# Nanobody variants against 6-carboxy-5,6,7,8-tetrahydropterin synthase

The target is 6-carboxy-5,6,7,8-tetrahydropterin synthase from Lactobacillales: MGEERQYHTYKIKSYVNASHAMRWEDGEGKEHNHTWEIVCEIHSLNDHMIIFNDLENTIKDILNSFAGKFLNTLPYFKDINPTVENVTVWLFDLISPALREEQAKLIRIEVSESPTRAYCISVRDDE

The starting binder is a 119-residue nanobody (VHH): QLQLVESGGGLVQPGGSLRLSCEASGSVSAIVLVAWYRQAPGKQRELVAWIFIFGRTHYADSVKGRFTISRDNAKNTVYLQMNSLRPEDTAIYYCAALTILRSQADEHWGKGTPVTVSS

Co-folded model of the target and the binder:
């Protein structure tokens, strides 16, 4: 029976409008827009206390930089279909390091393009 | 402001190797991704490879197994190692960086470095 510990996390839900199209052998499909829902669960590193606004602003700066854009035109998605799975990986790769600069760790991200389904990445940490 | 300078291009025989360099200066901390593109005469510019600031990479199918993208953080430089070069690899190679700063995503381009693969 191990020692019980409290883990303090922040959960921030954000939205961004962006469009995408799927690609297959006979070409690129029709561009269509989604309101993407992004839920970030965030852990403070080394018991550092963080202000909600700092976390929100960090995430907002990243998401707003792509607001209204056609994701297929980004370098990341030139050869990679912007499926919800691949968009989730892409956003994790952008948001995780930015939060680390704020003394915070992104431990879970959930991305939805529809209200009934989400793709999730969780980090099993070692500290 | 961000500046990108490519180097390392030149003339090489089929089967040869070249290493391209893209040196970044200025606002380098805003860079999240560096990509290599190429454009042959009369063709559209095409993606060759990219590298994220924390190391994840991607390659176009036409270069997988032959080209390697890497970076040296101490020198703010991204490399494209091109092995087993073919005449079809002849193009002007461009380095591009995606930056994110103050809710603004921007692309920055170098001037290009020519590569010719010919006997």
């Amino acid at each position: 029976m191990g020692e019980e510990r409290q883990y303090h996390t922040y959960k921030i839900k954000s939205y961004v409008n962006a469009s995408h199209a799927m690609r297959w052998e006979d070409g690129e499909g029709k561009e269509h827009n989604h309101t993407w829902e992004i839920v970030c669960e965030i852990h403070s590193l080394n018991d550092h206390m963080i202000i909600f606004n700092d976390l929100e602003n960090t995430i907002k700066d990243i998401l707003n930089s792509f607001a209204g854009k056609f994701l297929n035109t980004l370098p990341y998605f030139k050869d990679i279909n912007p499926t919800v799975e691949n968009v989730t990986v892409w956003l994790f790769d952008l948001i995780s390091p930015a939060l680390r600069e704020e003394q915070a760790k992104l431990i879970r991200i959930e991305v939805s393009e529809s209200p009934t389904r989400a793709y999730c990445i969780s980090v099993r940490d070692d500290e | 402001q961000l500046q990108l300078v490519e180097s390392g291009g030149g003339l090489v025989q089929p089967g040869g190797s070249l290493r391209l360099s893209c040196e970044a200066s200025g606002s380098v901390s805003a860079i999240v991704l560096v990509a290599w593109y190429r454009q042959a005469p009369g063709k559209q510019r095409e993606l060759v490879a990219w590298i994220f600031i924390f190391g994840r990479t991607h390659y176009a199918d036409s270069v997988k197994g032959r080209f390697t993208i890497s970076r040296d953080n101490a020198k703010n430089t991204v490399y494209l190692q091109m092995n087993s070069l073919r005449p079809e690899d002849t193009a002007i190679y461009y380095c591009a960086a995606l930056t994110i700063l103050r809710s603004q995503a921007d692309e920055h381009w170098g001037k290009g470095t020519p590569v010719t693969v010919s006997s």

Residues are numbered sequentially along each chain, not by an antibody scheme. The site spans two helical stretches of the target, around Asp61 to Ser65 and Val89 to Arg100, and the loop residues between them.

In the starting design, the binder's CDR2 sets Phe52 against target Tyr76, Trp90, Asp93 and Leu94, with Trp50, Phe54, Arg56 and His58 making contacts around it. In CDR1, Val32 meets target Leu94 and Leu33 meets Pro75 and Tyr76. CDR3 reaches the region of target Asp61, Ser65 and Lys69, and framework Leu47 rests on target Lys78.

Each step mutates the reference, meaning the best binder so far, and is compared with it. All structures and binding effects here come from computation rather than measurement.

## Step 1: Q104W

The change is Q104W, and the predicted hold on the target is far looser. Gln104 in CDR3 only grazes target Ser65, yet with tryptophan the binder cannot be placed with confidence. So faint a contact does not explain the loss, though a bulky hydrophobic ring may suit this loop position poorly.

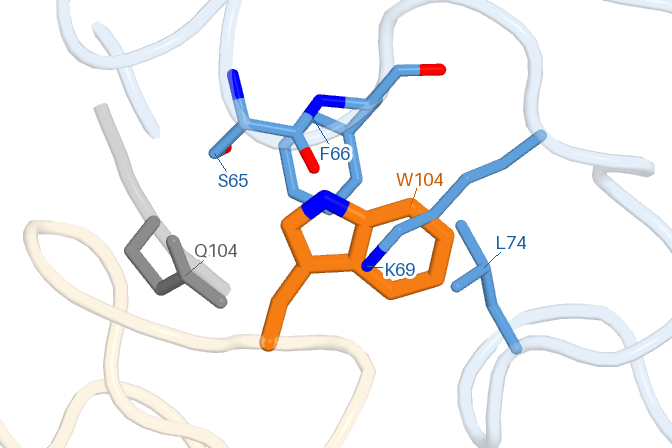
Q104W is laid onto the reference pose, with the old side chain gray, the new one orange and target Ser65, Phe66, Lys69 and Leu74 blue. Here and below, any dashes link polar atoms that lie close in one sampled model; the text goes by what most predictions agree on, which may be fewer bonds.

## Step 2: F54K and R56A

With F54K and R56A, predicted binding moves sharply downward. In the reference CDR2, Phe54 lies against target Pro97 and Arg56 forms a salt bridge with target Asp93. The variant has no reliable pose. Lysine brings a charge to a nonpolar contact and alanine cannot form the bridge, so either mutation could be responsible.

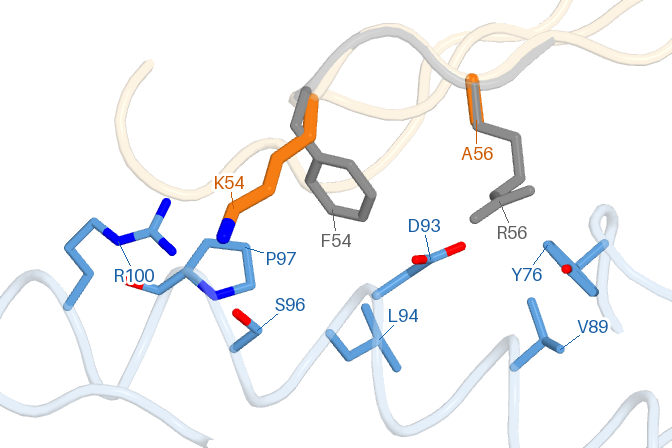
F54K and R56A are overlaid on the reference pose near target Val89, Asp93, Pro97 and Arg100.

## Step 3: F52N and E107D

The computed effect of F52N with E107D on binding is strongly unfavorable. Binder Phe52 sits among target Tyr76, Trp90, Asp93 and Leu94, whereas Glu107 in CDR3 just brushes target Pro75. No dependable complex emerges for the variant. Losing an aromatic ring from a largely hydrophobic patch seems the likelier cause, but the two mutations are not separated.

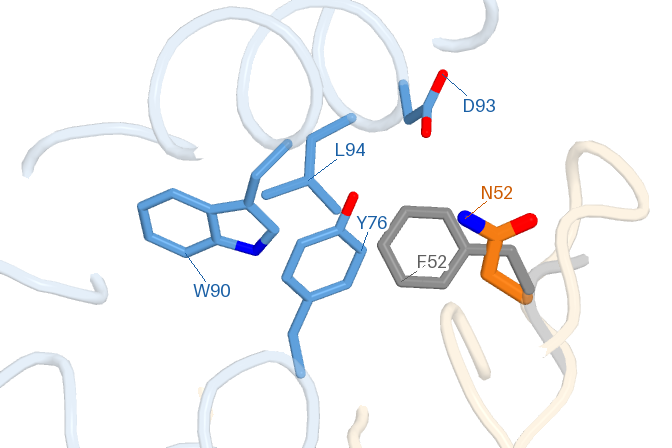
F52N is superimposed on the reference pose among target Tyr76, Trp90, Asp93 and Leu94.

## Step 4: H58N

When H58N is introduced into the reference, modelled binding is greatly weakened. His58 in CDR2 hydrogen-bonds to target Asp79 and rests against both Asp79 and Ile80, and without it the binder's placement is uncertain. Asparagine can also donate a hydrogen bond, so the reach and flat surface of the ring probably matter along with its polarity.

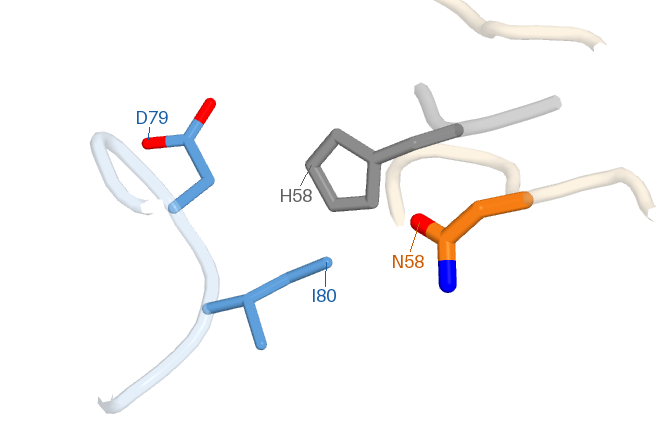
H58N is shown beside target Asp79 and Ile80.

## Step 5: S103R

S103R is a large loss for predicted binding. Ser103 in CDR3 hydrogen-bonds to target Asp61. Arginine could in principle pair with that acid, but the variant has no well-defined pose. A short hydroxyl may fit a spacing that a long charged side chain cannot.

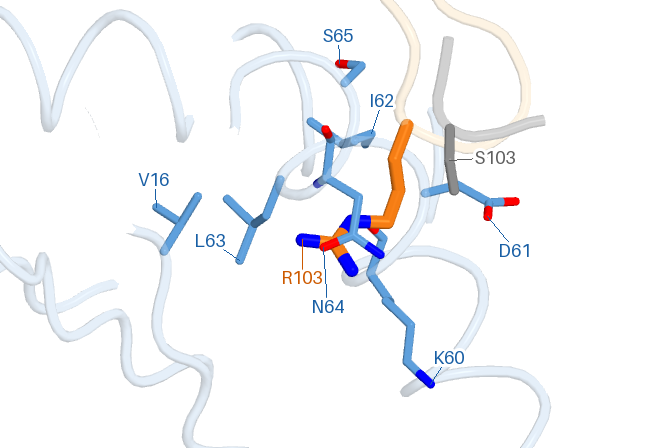
S103R is laid onto the reference pose near target Lys60, Asp61, Asn64 and Ser65.

## Step 6: R56N and Q104N

The changes are R56N and Q104N, and the expected hold is much looser. Binder Arg56 pairs with target Asp93, while Gln104 hardly reaches target Ser65. The variant cannot be positioned reliably. A short neutral amide cannot replace the salt bridge, which is a plausible cause, although shortening residue 104 may contribute.

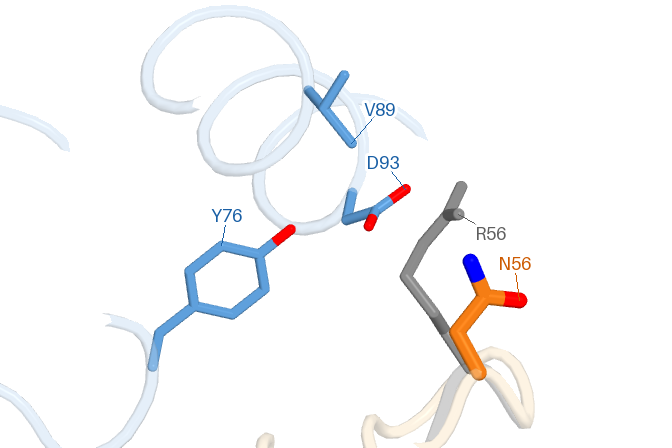
R56N is overlaid on the reference pose with target Tyr76, Val89 and Asp93.

## Step 7: F52H

F52H sends predicted binding steeply downward. The binder's phenyl ring lies against target Tyr76, Trp90 and Leu94 as well as Asp93, and the histidine variant yields no trustworthy pose. Histidine is aromatic but smaller and more polar. This single mutation suggests that the patch needs hydrophobic surface as well as a flat ring.

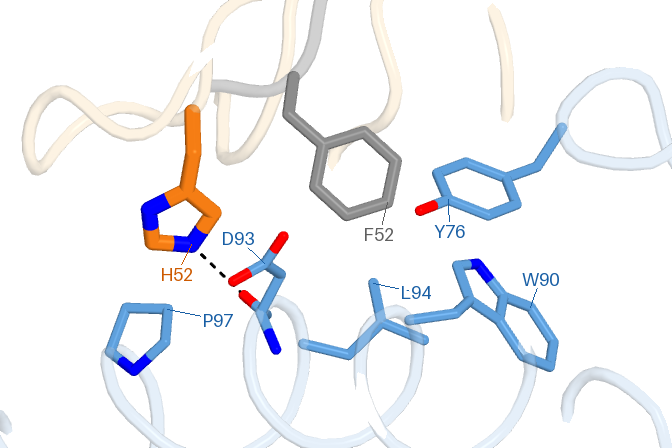
F52H is shown among target Tyr76, Trp90, Asp93, Leu94 and Pro97.

## Step 8: R56Y

For R56Y, the modelled effect on binding is highly unfavorable. Binder Arg56 both leans on target Asp93 and pairs with its charge, and with tyrosine the docking becomes uncertain. Tyrosine offers bulk and a hydroxyl but no positive charge, so the result points to the salt bridge as the important feature.

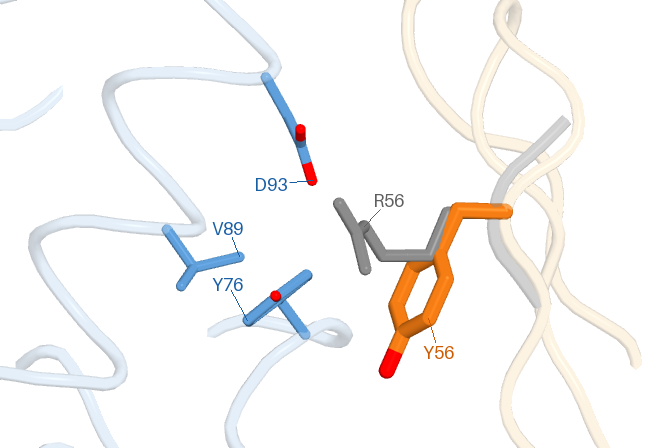
R56Y is superimposed on the reference pose beside target Tyr76, Val89 and Asp93.

## Step 9: F54L and Q104K

When F54L and Q104K enter the reference, predicted binding is left essentially unchanged. Leu54 keeps the contact with target Pro97, and Lys104 skims target Ser65 as glutamine does. Binder Ile53 gains a contact with Pro97, while Ala105 loses its contact with Ser65 and its backbone hydrogen bond to target Lys69.

Leucine appears to be an adequate nonpolar partner for the proline, and a flexible polar residue seems acceptable at 104, although opposing effects could be cancelling. Neither mutation is carried forward.

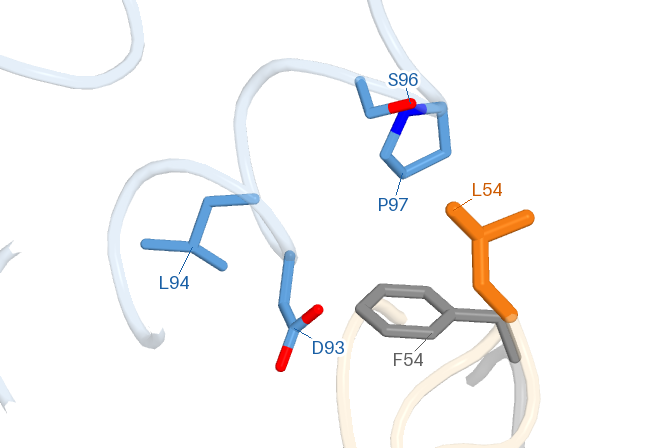
F54L is shown with target Asp93, Leu94, Ser96 and Pro97.

## Step 10: A105L

A105L is a gain for predicted binding. Ala105 in CDR3 touches target Ser65 and makes a backbone hydrogen bond to target Lys69. Leucine keeps the Ser65 contact, loses that bond and reaches target Leu74. Elsewhere, binder Ile53 comes against target Pro97.

The longer side chain probably helps by covering hydrophobic surface that alanine cannot reach. The A105L variant becomes the reference.

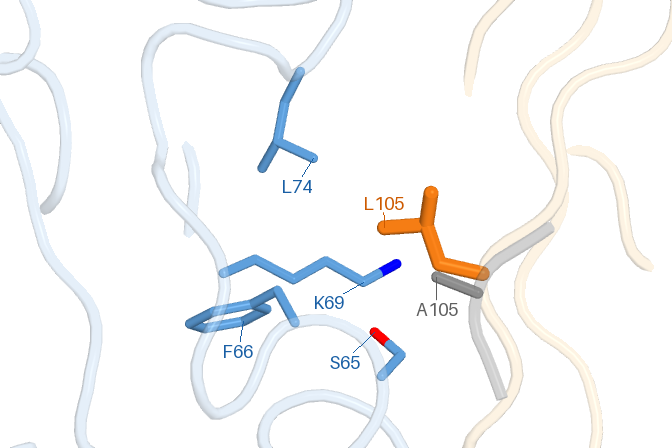
A105L is shown with target Ser65, Phe66, Lys69 and Leu74.

## Step 11: I100L and S103G

The changes are I100L and S103G, and the computed hold is far looser. In the reference CDR3, Ile100 contacts target Ile62, Ser65 and Leu94, and Ser103 hydrogen-bonds to target Asp61. The variant has no convincing placement. Leucine branches differently from isoleucine, while glycine removes the hydroxyl and makes the backbone more flexible. Either could unsettle the loop.

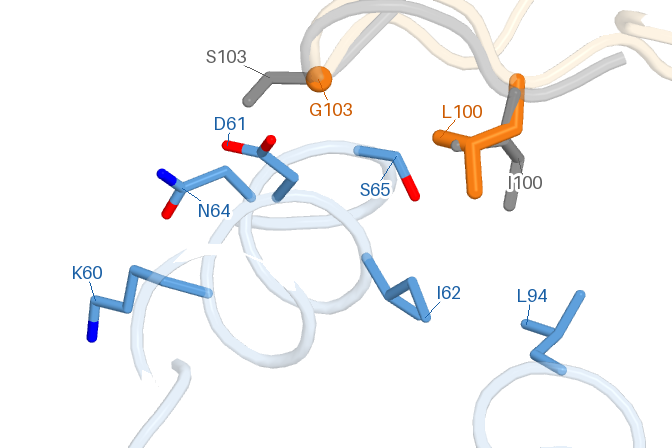
I100L and S103G are shown near target Asp61, Ile62, Ser65 and Leu94.

## Step 12: F54L

With F54L alone, predicted binding moves neither up nor down to any clear degree. Leucine meets target Pro97 as phenylalanine does, and contacts appear between binder Leu33 and target Tyr76 and between binder Leu47 and target Asp79. As in step 9, the proline contact does not seem to require an aromatic ring. The reference keeps Phe54.

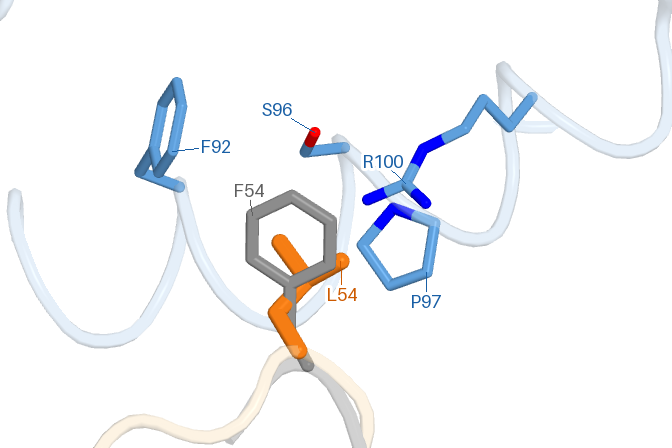
F54L is shown beside target Phe92, Ser96, Pro97 and Arg100.

## Step 13: E107S

The expected effect of E107S on binding is unfavorable. In this reference, binder Glu107 lies against target Pro75. Serine makes no lasting target contact, and binder Ile53 also leaves target Pro97. Since proline is uncharged, glutamate's length may be what supports that contact. Glu107 stays.

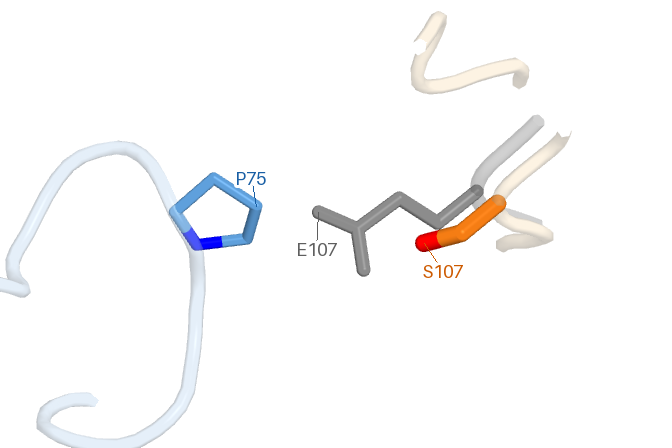
E107S is shown next to target Pro75.

## Step 14: Q104L

When Q104L is introduced, predicted binding is severely weakened. Binder Gln104 has only a glancing contact with target Ser65, so the contacts do not explain why the variant lacks a reliable pose. Leucine and tryptophan both fare badly here, while lysine is tolerated alongside F54L, which suggests a preference for a polar side chain.

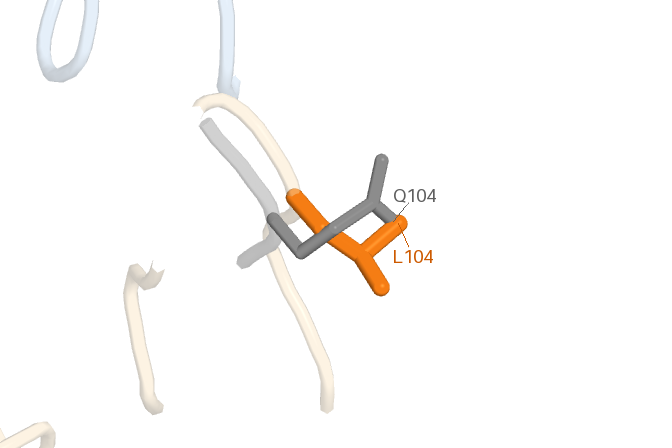
Q104L is shown with no target residue near enough to draw.

## Step 15: R56S and S103D

R56S with S103D is a heavy loss for modelled binding. The mutations replace the binder's partners for two target acids, Asp93 and Asp61, and no clear pose results. Ser56 cannot form the salt bridge and is probably too short for arginine's contact with target Val89. Asp103 may repel Asp61. The share of each mutation is unknown.

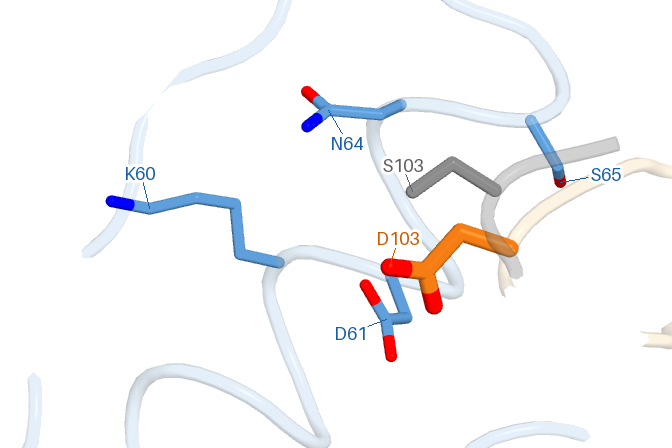
S103D is laid onto the reference pose near target Lys60, Asp61, Asn64 and Ser65.

## Step 16: F54W and L98T

The changes are F54W and L98T, and the predicted hold is far tighter. Trp54 keeps the contact with target Pro97 and extends to Ser96. In CDR3, Leu98 rests on target Pro75, which Thr98 only brushes. Binder Leu33 gains contacts with target Pro75 and Tyr76, while Arg56 stops lying against target Val89 and Asp93 but keeps its salt bridge.

The broader indole may cover the helix better, and the smaller threonine may let Leu33 settle against the target loop. Neither mutation is tested alone, so the gain belongs to the pair, and both join the reference.

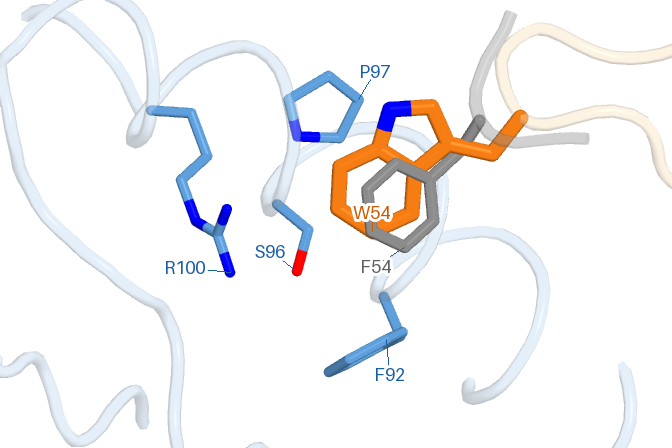
F54W is shown with target Phe92, Ser96, Pro97 and Arg100.

## Step 17: L105G and E107L

With L105G and E107L, computed binding falls steeply. Binder Leu105 contacts target Ser65 and Leu74, while Glu107 now only skims target Pro75. The variant cannot be placed with confidence. Glycine removes the side chain that helps in step 10, a likely cause, though making position 107 hydrophobic may also cost. The reference is unchanged.

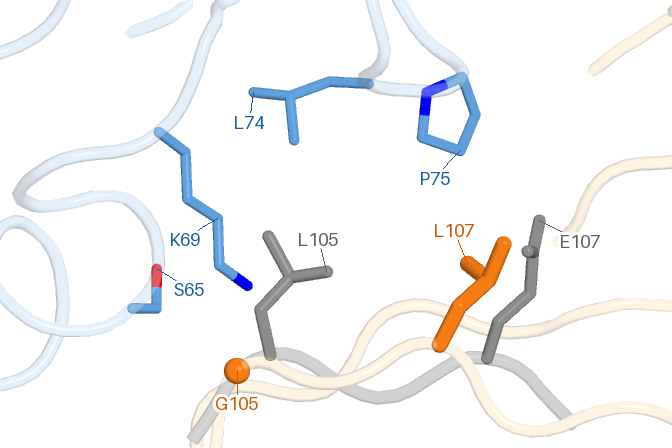
L105G and E107L are shown near target Ser65, Lys69, Leu74 and Pro75.

## The best design: F54W, L98T and A105L

The best design of the series is: QLQLVESGGGLVQPGGSLRLSCEASGSVSAIVLVAWYRQAPGKQRELVAWIFIWGRTHYADSVKGRFTISRDNAKNTVYLQMNSLRPEDTAIYYCAATTILRSQLDEHWGKGTPVTVSS

It differs from the start by F54W, L98T and A105L. Its predicted binding ranks far above that of the start, and its interface is modelled with confidence.

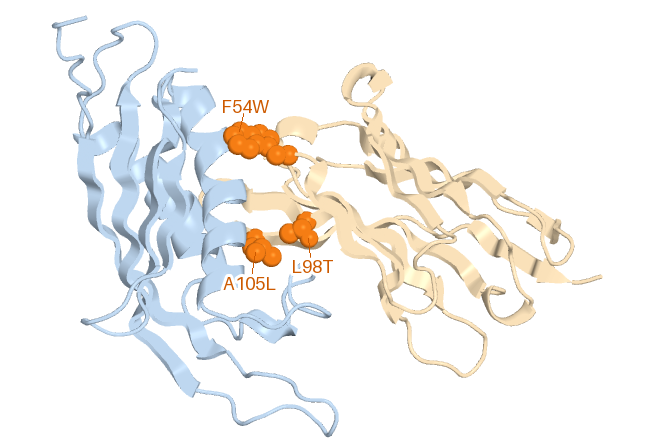
The whole final complex is shown with the target pale blue, the binder pale orange and the side chains changed by F54W, L98T and A105L as orange spheres.

## What this target wants from a binder

The predictions favor a hydrophobic center, with binder Phe52 against target Tyr76, Trp90 and Leu94. Binder Val32, Leu33, Trp50, Ile53 and Ile100 add contacts around it, though none is tested alone. The interface benefits from leucine at binder position 105, reaching target Leu74. Position 54 suits a nonpolar side chain over target Pro97: leucine and phenylalanine are comparable, and tryptophan together with Thr98 ranks best.

The predictions also favor a well-fitted partner for each acid the binder meets: positively charged Arg56 for target Asp93, the His58 ring for Asp79 and the small Ser103 hydroxyl for Asp61. At the edge, they favor a polar residue at binder position 104 and glutamate over serine at 107.

The binder changes they disfavor are polar replacements for Phe52, neutral ones for Arg56, a shorter side chain at 58, a charge at 103 and large hydrophobic residues at 104. Glycine at 103 or 105 also appears only in poorly ranked variants, each time with a second mutation.